Interviewer: The target is an acylphosphatase from Thermanaerovibrio: MTLSCGDEKVALRVLVRGRVQGVGFRHFVHMKAAELGLSGFVRNVGEDQVEALLVGPRSAVEAAVEATSRGPRWSRVDQLSTQPVPLEACEDGPFRVLTSI

The starting antibody Fv, numbered sequentially along each chain, is: VH: QVQLVQSGAEVKKPGSSVKVSCEASGVSISNFLISWVRQAPGQGLEWMGGIIPAYNIINYAQKFQGRVTITADGLTSTVYMELSRLRSEDTAVYFCARTPRIGGRLADLIDIWGQGTMVTVSA VL: DIQMTQSPSSLSASVGDRVTITCRASQSASSYVNWYQQKPGKAPSLLIFSTSNLQSGVPSRFSGSGSGTDFTLTISSLQPEDFATYYCQQRNLYKFTFGQGTKVEIK

Folding the sequences together gives this model.
């Protein structure tokens, strides 16, 4: 049974903790987001976190979250949490890699 | 046949913590979203949070952020919910609940509920 | 976050009555709603999914409809086993929201 609907545009903040810096994680997220046609950004936070904003169709955002939870080969994702973001707070445009904070 | 079997009723004092278990039988639950939903006496259903165990994707309702911790043990197909700093208002039945996948995608429903665990918080 | 408001909060009805329960979402985060039935002392059970599809084993007197932010559950001829509390629900991403419930009582 395939019940697919409500592929509305959403925005989701994703916070990833683990061995996720210095392992190509931001590039991995950037490439996945581009493949899925998402807007938003990814950046390092502190010493052990990556933050992403994923904007696009709900199904694409959810696919990106699950890909992000696996991460690239040399990463270890210990935890991933999400928080919805109002669309009016989001910029359109290509997915970006932002400077660390 | 997937069944969700929860740990037994608990009586707790204010300020303490409770940890409720939810064990799946019949099939792994690692790729499903397992939610915790509570219901105070005479009240409605209140979603507390959930986990996708295989990916350790964890989300909490804002009301419970900082008090609830949801974890999973992949070896035993068990999900746990711990609620800290209990108050009398936390007296409720706590349900675990499964969201299945349809065509590889996470569905938007709950198809299996645990039997519920009564937690009573009183002095 | 989405809020779901059901109307009425409770109702009294007789066997054979037509019962209608409405559910309104505060915003259009999903095009569909699910409905659950809960009898006293029991866990909820899925009744209707994706707005209008009956779960296996649910009698045809139950029906669902709606779109956008407005949804309806109808019981065409109320039976003794239908006296229960009914909840609508949506999922937005990883969060679930339930309506406050509608208790259907015997008149």
């Amino acid at each position: 049974m395939t019940l697919s609907c409500g592929d509305e545009k959403v925005a989701l903040r994703v916070l990833v903790r683990g061995r996720v810096q210095g392992v190509g994680f931001r590039h991995f997220v950037h490439m996945k987001a581009a493949e899925l046609g998402l807007s938003g950004f990814v950046r390092n936070v502190g010493e052990d976190q990556v933050e992403a904003l994923l904007v696009g169709p709900r199904s694409a955002v959810e696919a990106a979250v699950e890909a992000t939870s696996r991460g690239p080969r040399w990463s270890r994702v210990d935890q991933l949490s999400t928080q919805p973001v109002p669309l009016e707070a989001c910029e359109d445009g290509p997915f970006r890699v932002l400077t660390s904070i | 046949q997937v069944q969700l079997v929860q740990s037994g009723a608990e009586v707790k004092k204010p300020g303490s913590s409770v940890k409720v278990s939810c064990e799946a039988s019949g099939v792994s639950i690692s790729n499903f979203l397992i939610s915790w939903v509570r219901q105070a006496p005479g009240q409605g259903l209140e979603w507390m949070g959930g986990i996708i165990p295989a990916y350790n994707i964890i989300n909490y309702a804002q009301k419970f952020q900082g008090r609830v911790t949801i974890t999973a043990d992949g070896l035993t197909s068990t999900v746990y919910m711990e609620l800290s700093r209990l108050r009398s208002e936390d007296t409720a039945v706590y349900f675990c609940a499964r969201t299945p996948r349809i065509g590889g995608r996470l569905a938007d429903l709950i198809d299996i509920w645990g039997q519920g665990t009564m937690v009573t918080v009183s002095a | 976050d989405i809020q779901m408001t059901q109307s009425p909060s409770s109702l009294s009805a007789s066997v054979g009555d037509r019962v209608t329960i409405t559910c309104r979402a505060s915003q259009s985060a999903s095009s569909y709603v699910n409905w659950y039935q809960q009898k006293p002392g029991k866990a909820p059970s899925l009744l209707i999914f994706s707005t209008s599809n009956l779960q296996s084993g649910v009698p045809s007197r139950f029906s669902g409809s709606g779109s956008g932010t407005d949804f309806t559950l109808t019981i065409s001829s109320l039976q003794p086993e239908d006296f229960a509390t009914y909840y609508c629900q949506q999922r937005n991403l990883y969060k679930f929201t339930f309506g406050q419930g509608t208790k259907v009582e015997i008149k």

Where does it sit?

Designer: VH CDR-H2 runs along the target's D78–T82 strand, while VL CDR-L3 meets target V10, L12 and the helix spanning R58–R70. Nothing here is measured: all structures and binding effects are a model's predictions.

Interviewer: What does VH I58->V / VL K95->Y do?

Designer: VH I58 touches target Q79 and shares a backbone hydrogen bond with L80; VL K95 rests against P84. The variant ranks higher and is kept. VH V58 retains the backbone bond, while VL Y95 touches P84 and adds a hydrogen bond to T82's backbone. That may explain the gain, though the edits come together.

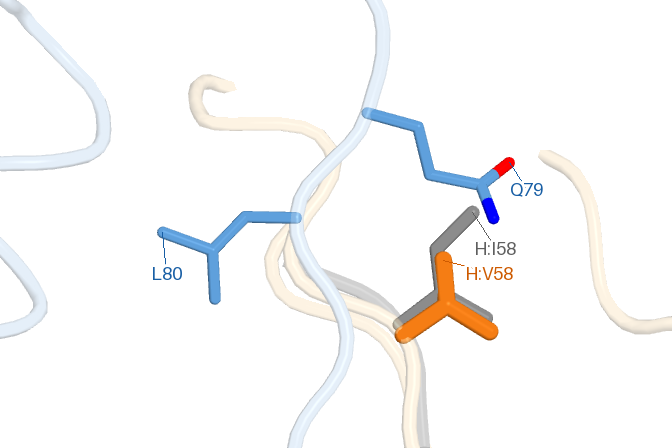
VH I58->V beside target Q79 and L80, with the old side chain gray, the new orange and the target blue. Dashes in these pictures mark polar contacts in a single prediction; the text follows the consensus of the predictions, so the two can differ.

Interviewer: And VL V33->L / L93->F?

Designer: VL V33 has no stable target contact; VL L93 touches target V10, L12 and E62. Predicted affinity increases greatly, and both edits stay. VL L33 remains off the interface, while F93 additionally reaches target V61 and P84. The ring plausibly covers more hydrophobic surface, but an indirect contribution from L33 is possible.

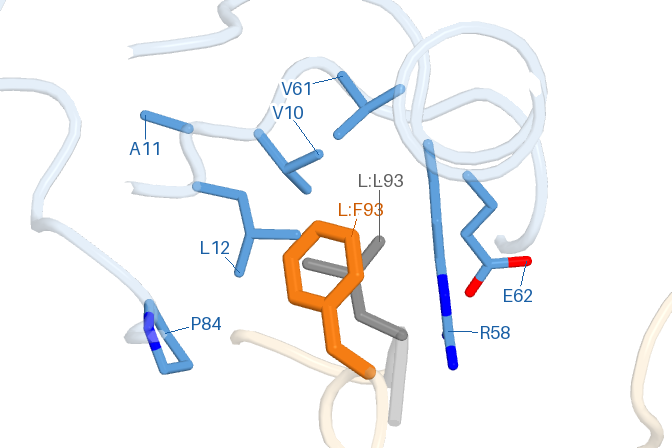
VL L93->F among target V10, L12, V61, E62 and P84.

Interviewer: What about VL Y32->R?

Designer: This CDR-L1 tyrosine has no lasting target contact in the best design so far. The variant is predicted to bind far worse and cannot be placed reliably, so it is dropped. Contacts don't explain this; perhaps the ring supports neighbouring loops.

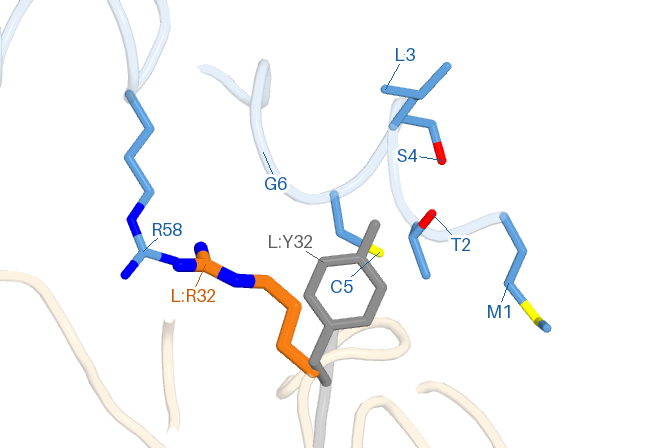
VL Y32->R laid onto the earlier pose, with target M1–G6 and R58.

Interviewer: Suppose we take VH V58->I / VL Y95->K?

Designer: VH V58 contacts target Q79 and L80; VL Y95 touches T82 and P84 and bonds to T82's backbone. Reverting them ranks far lower, so both stay. VH I58 makes the same contacts as valine, but VL K95 makes no steady ones, which points to the lost tyrosine without isolating it.

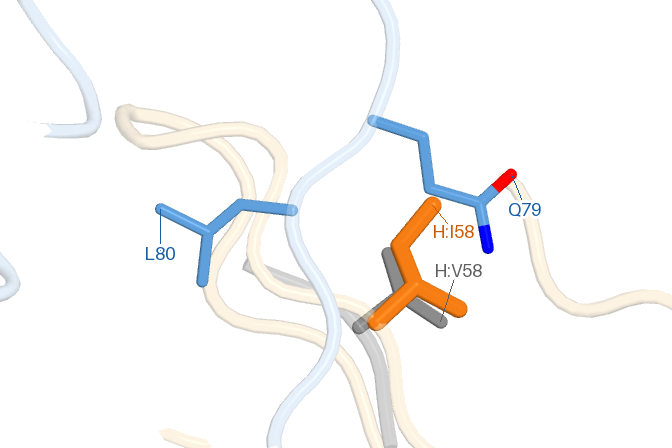
VH V58->I beside target Q79 and L80.

Interviewer: How does VH Y55->F / N59->R fare?

Designer: VH Y55 lies against target E66, S69 and R70, and VH N59 hydrogen-bonds to T82, including its backbone. The pair is expected to hurt badly and is discarded. No dependable pose emerges. Arginine may be too long to reproduce asparagine's bonds, but either edit could be responsible.

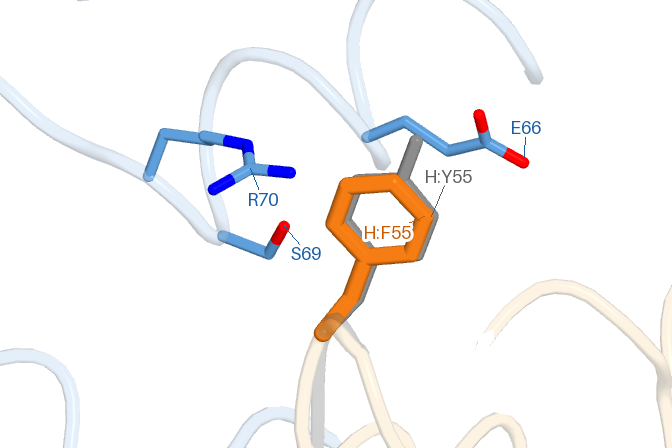
VH Y55->F laid onto the earlier pose, near target E66, S69 and R70.

Interviewer: And VH I57->V?

Designer: VH I57 touches target S69 and L80, bridging helix and strand. The variant is predicted to bind much more weakly, so isoleucine stays. Its placement is uncertain; losing one carbon may leave that junction underfilled.

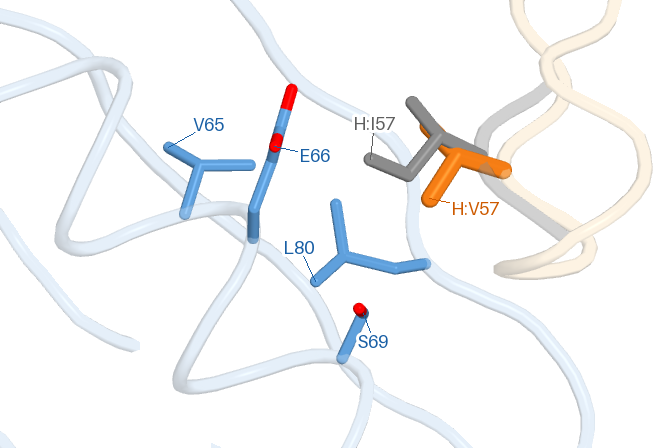
VH I57->V laid onto the earlier pose, among target V65, E66, S69 and L80.

Interviewer: What happens with VH Y55->L?

Designer: The tyrosine contacts target E66, S69 and R70. Leucine is predicted to bind much more tightly and joins the best design so far. It keeps E66 and R70 but leaves S69. No added contact explains the gain; a smaller nonpolar group may sit more comfortably against the aliphatic stems of those charged residues.

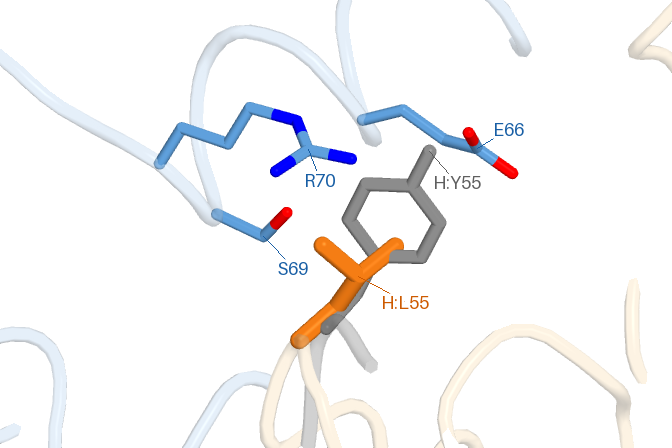
VH Y55->L beside target E66, S69 and R70.

Interviewer: What of VH N56->W / VL F93->W?

Designer: VH N56 hydrogen-bonds to target V77's backbone, touches D78 and pairs backbones with L80. VL F93 contacts V10, L12, R58, V61, E62 and P84. Predicted affinity decreases sharply, and neither edit is kept. The complex has no trustworthy arrangement, and either tryptophan could be too bulky.

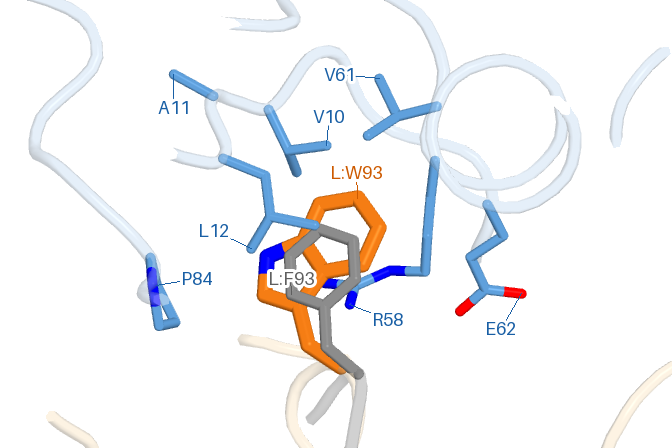
VL F93->W among target V10, L12, R58, V61, E62 and P84.

Interviewer: And VL R91->H?

Designer: VL R91 forms a salt bridge with target E62. Histidine ranks far lower, so arginine remains. It only grazes target R58, and VL F93 loses P84. Shorter and mostly neutral, histidine probably cannot replace the charge pair.

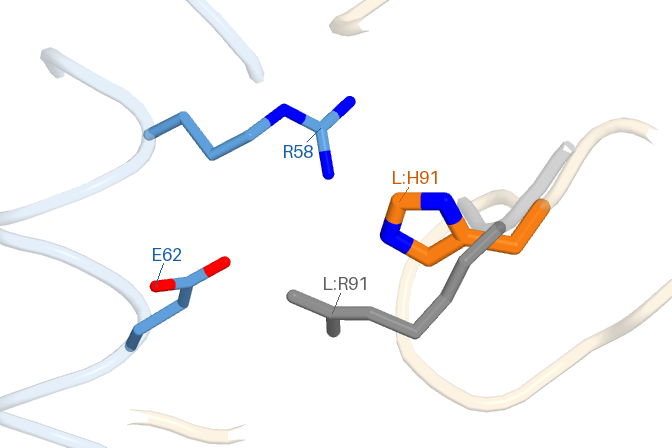
VL R91->H near target R58 and E62.

Interviewer: What does VH N59->H / VL N92->M change?

Designer: VH N59 hydrogen-bonds to target T82, and VL N92 to target R58. The variant is predicted to bind far worse and is set aside. VH H59 preserves the T82 bonds and adds S81, but VL M92 has no stable contact. Target R58 leaves VL F93, pairs with VH D108 and lies near the like-charged VL R91. Losing VL N92's bond may matter, though histidine could contribute too.

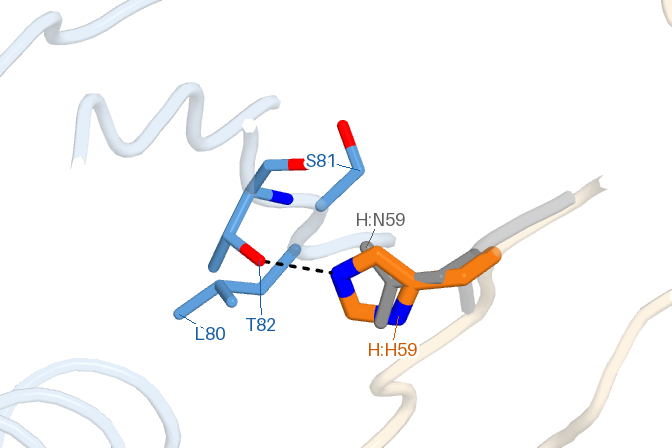
VH N59->H beside target L80, S81 and T82.

Interviewer: How about VH V58->L / VL A29->S?

Designer: VH V58 contacts target Q79 and L80, while VL A29 just brushes target R58. The ranking is essentially unchanged, and neither edit is adopted. VH L58 keeps valine's contacts; VL S29 and F93 lose touch with target R58. A backbone bond can presumably survive such a modest side-chain swap.

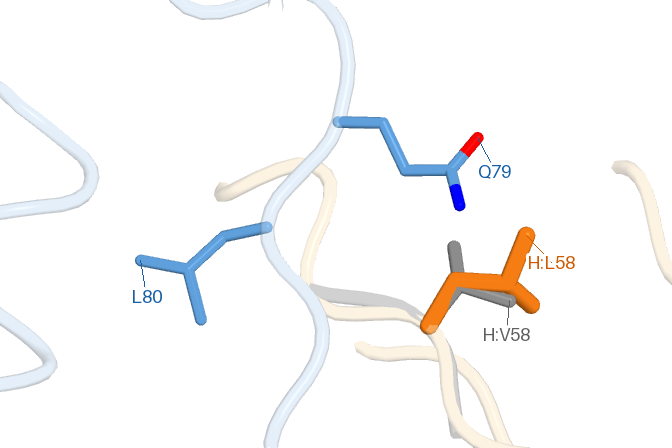
VH V58->L beside target Q79 and L80.

Interviewer: And VH L55->R?

Designer: The leucine lies against target E66 and R70. Arginine is expected to hurt, so leucine stays. It gains a salt bridge to E66 and touches S69, but brings positive charge close to R70. Repulsion and the cost of shedding water may outweigh the bridge.

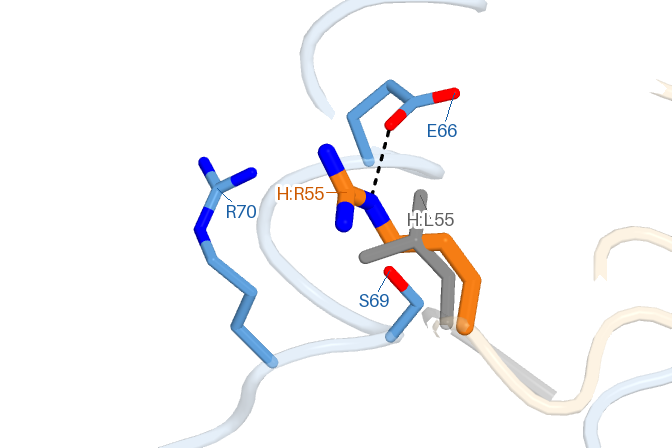
VH L55->R near target E66, S69 and R70.

Interviewer: What about VH I57->Y?

Designer: The isoleucine sits against target S69 and L80. Tyrosine is predicted to bind much more weakly and is rejected. Its pose is unreliable. With valine also ranking far lower, this junction seems to need a closely matched shape.

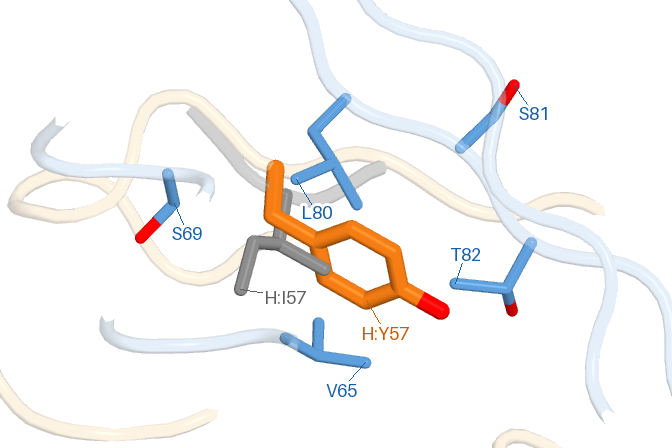
VH I57->Y laid onto the earlier pose, among target V65, S69 and L80–T82.

Interviewer: And VH N56->L / V58->W?

Designer: Both residues bond to target L80's backbone; VH N56 also contacts V77 and D78, and VH V58 touches Q79. Predicted affinity decreases greatly, so both originals remain. Only the V77 hydrogen bond disappears locally, but VL N92 also loses its bond to target R58, which again sits by VH D108 and VL R91. The lost bonds or tryptophan's bulk could be responsible.

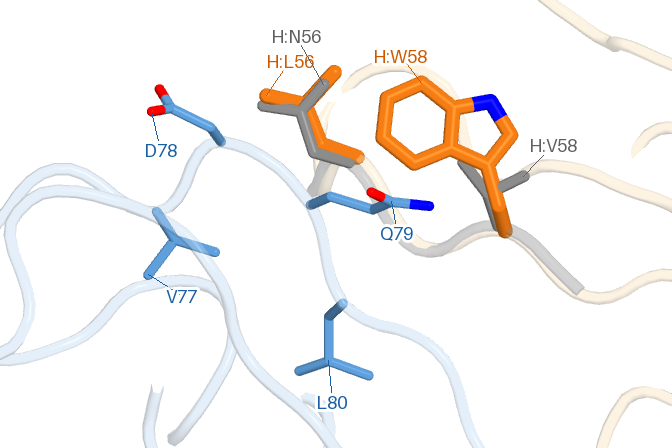
VH N56->L / V58->W along target V77–L80.

Interviewer: What does VH V58->I / VL F93->L do?

Designer: VH V58 meets target Q79 and L80; VL F93 spans the patch around V10, L12 and V61. The variant ranks about level and is not adopted. VH I58 keeps valine's contacts, while VL L93 retains only V10, L12 and E62. Target R58 again trades VL N92 for VH D108. So neither that hydrogen bond nor phenylalanine looks indispensable, and VL V33->L may have contributed to the earlier gain.

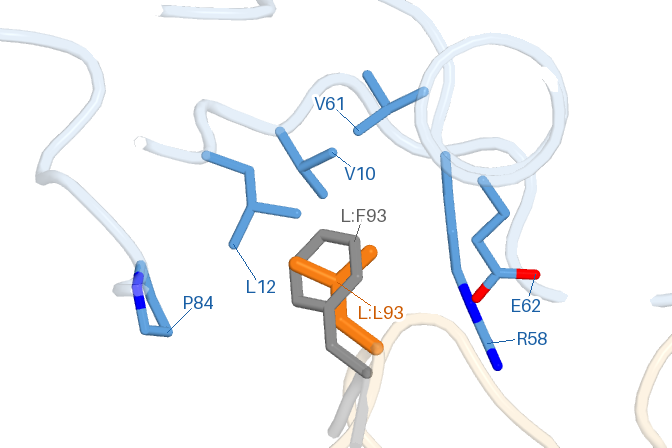
VL F93->L among target V10, L12, R58, V61, E62 and P84.

Interviewer: Which design is best overall?

Designer: The one carrying VH Y55->L / I58->V and VL V33->L / L93->F / K95->Y. It is predicted to bind far better than the start, with a confidently modelled interface.

Its sequence is: VH: QVQLVQSGAEVKKPGSSVKVSCEASGVSISNFLISWVRQAPGQGLEWMGGIIPALNIVNYAQKFQGRVTITADGLTSTVYMELSRLRSEDTAVYFCARTPRIGGRLADLIDIWGQGTMVTVSA VL: DIQMTQSPSSLSASVGDRVTITCRASQSASSYLNWYQQKPGKAPSLLIFSTSNLQSGVPSRFSGSGSGTDFTLTISSLQPEDFATYYCQQRNFYYFTFGQGTKVEIK

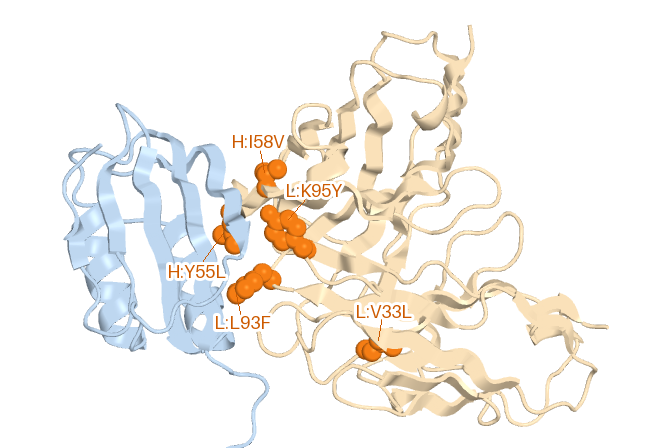
The final complex, with the target pale blue, the binder pale orange and side chains differing from the start as orange spheres.

Interviewer: What does this target want from a binder?

Designer: The predictions favor CDR-H2 pairing with the target strand at L80, with VH N56 and N59 hydrogen-bonding on either side and a medium aliphatic residue at VH 58. They favor isoleucine at VH 57, between helix and strand, and leucine at VH 55, against target E66 and R70.

In VL, they favor R91 opposite target E62, phenylalanine or leucine at 93 over V10 and L12, and Y95 beside T82 and P84, with L33 and Y32 retained despite lacking steady target contacts. They argue against resizing VH 57, placing arginine at VH 55 or VL 32, and giving up the E62 salt bridge. Tryptophans along the interface are also suspect, though they appear only in paired edits.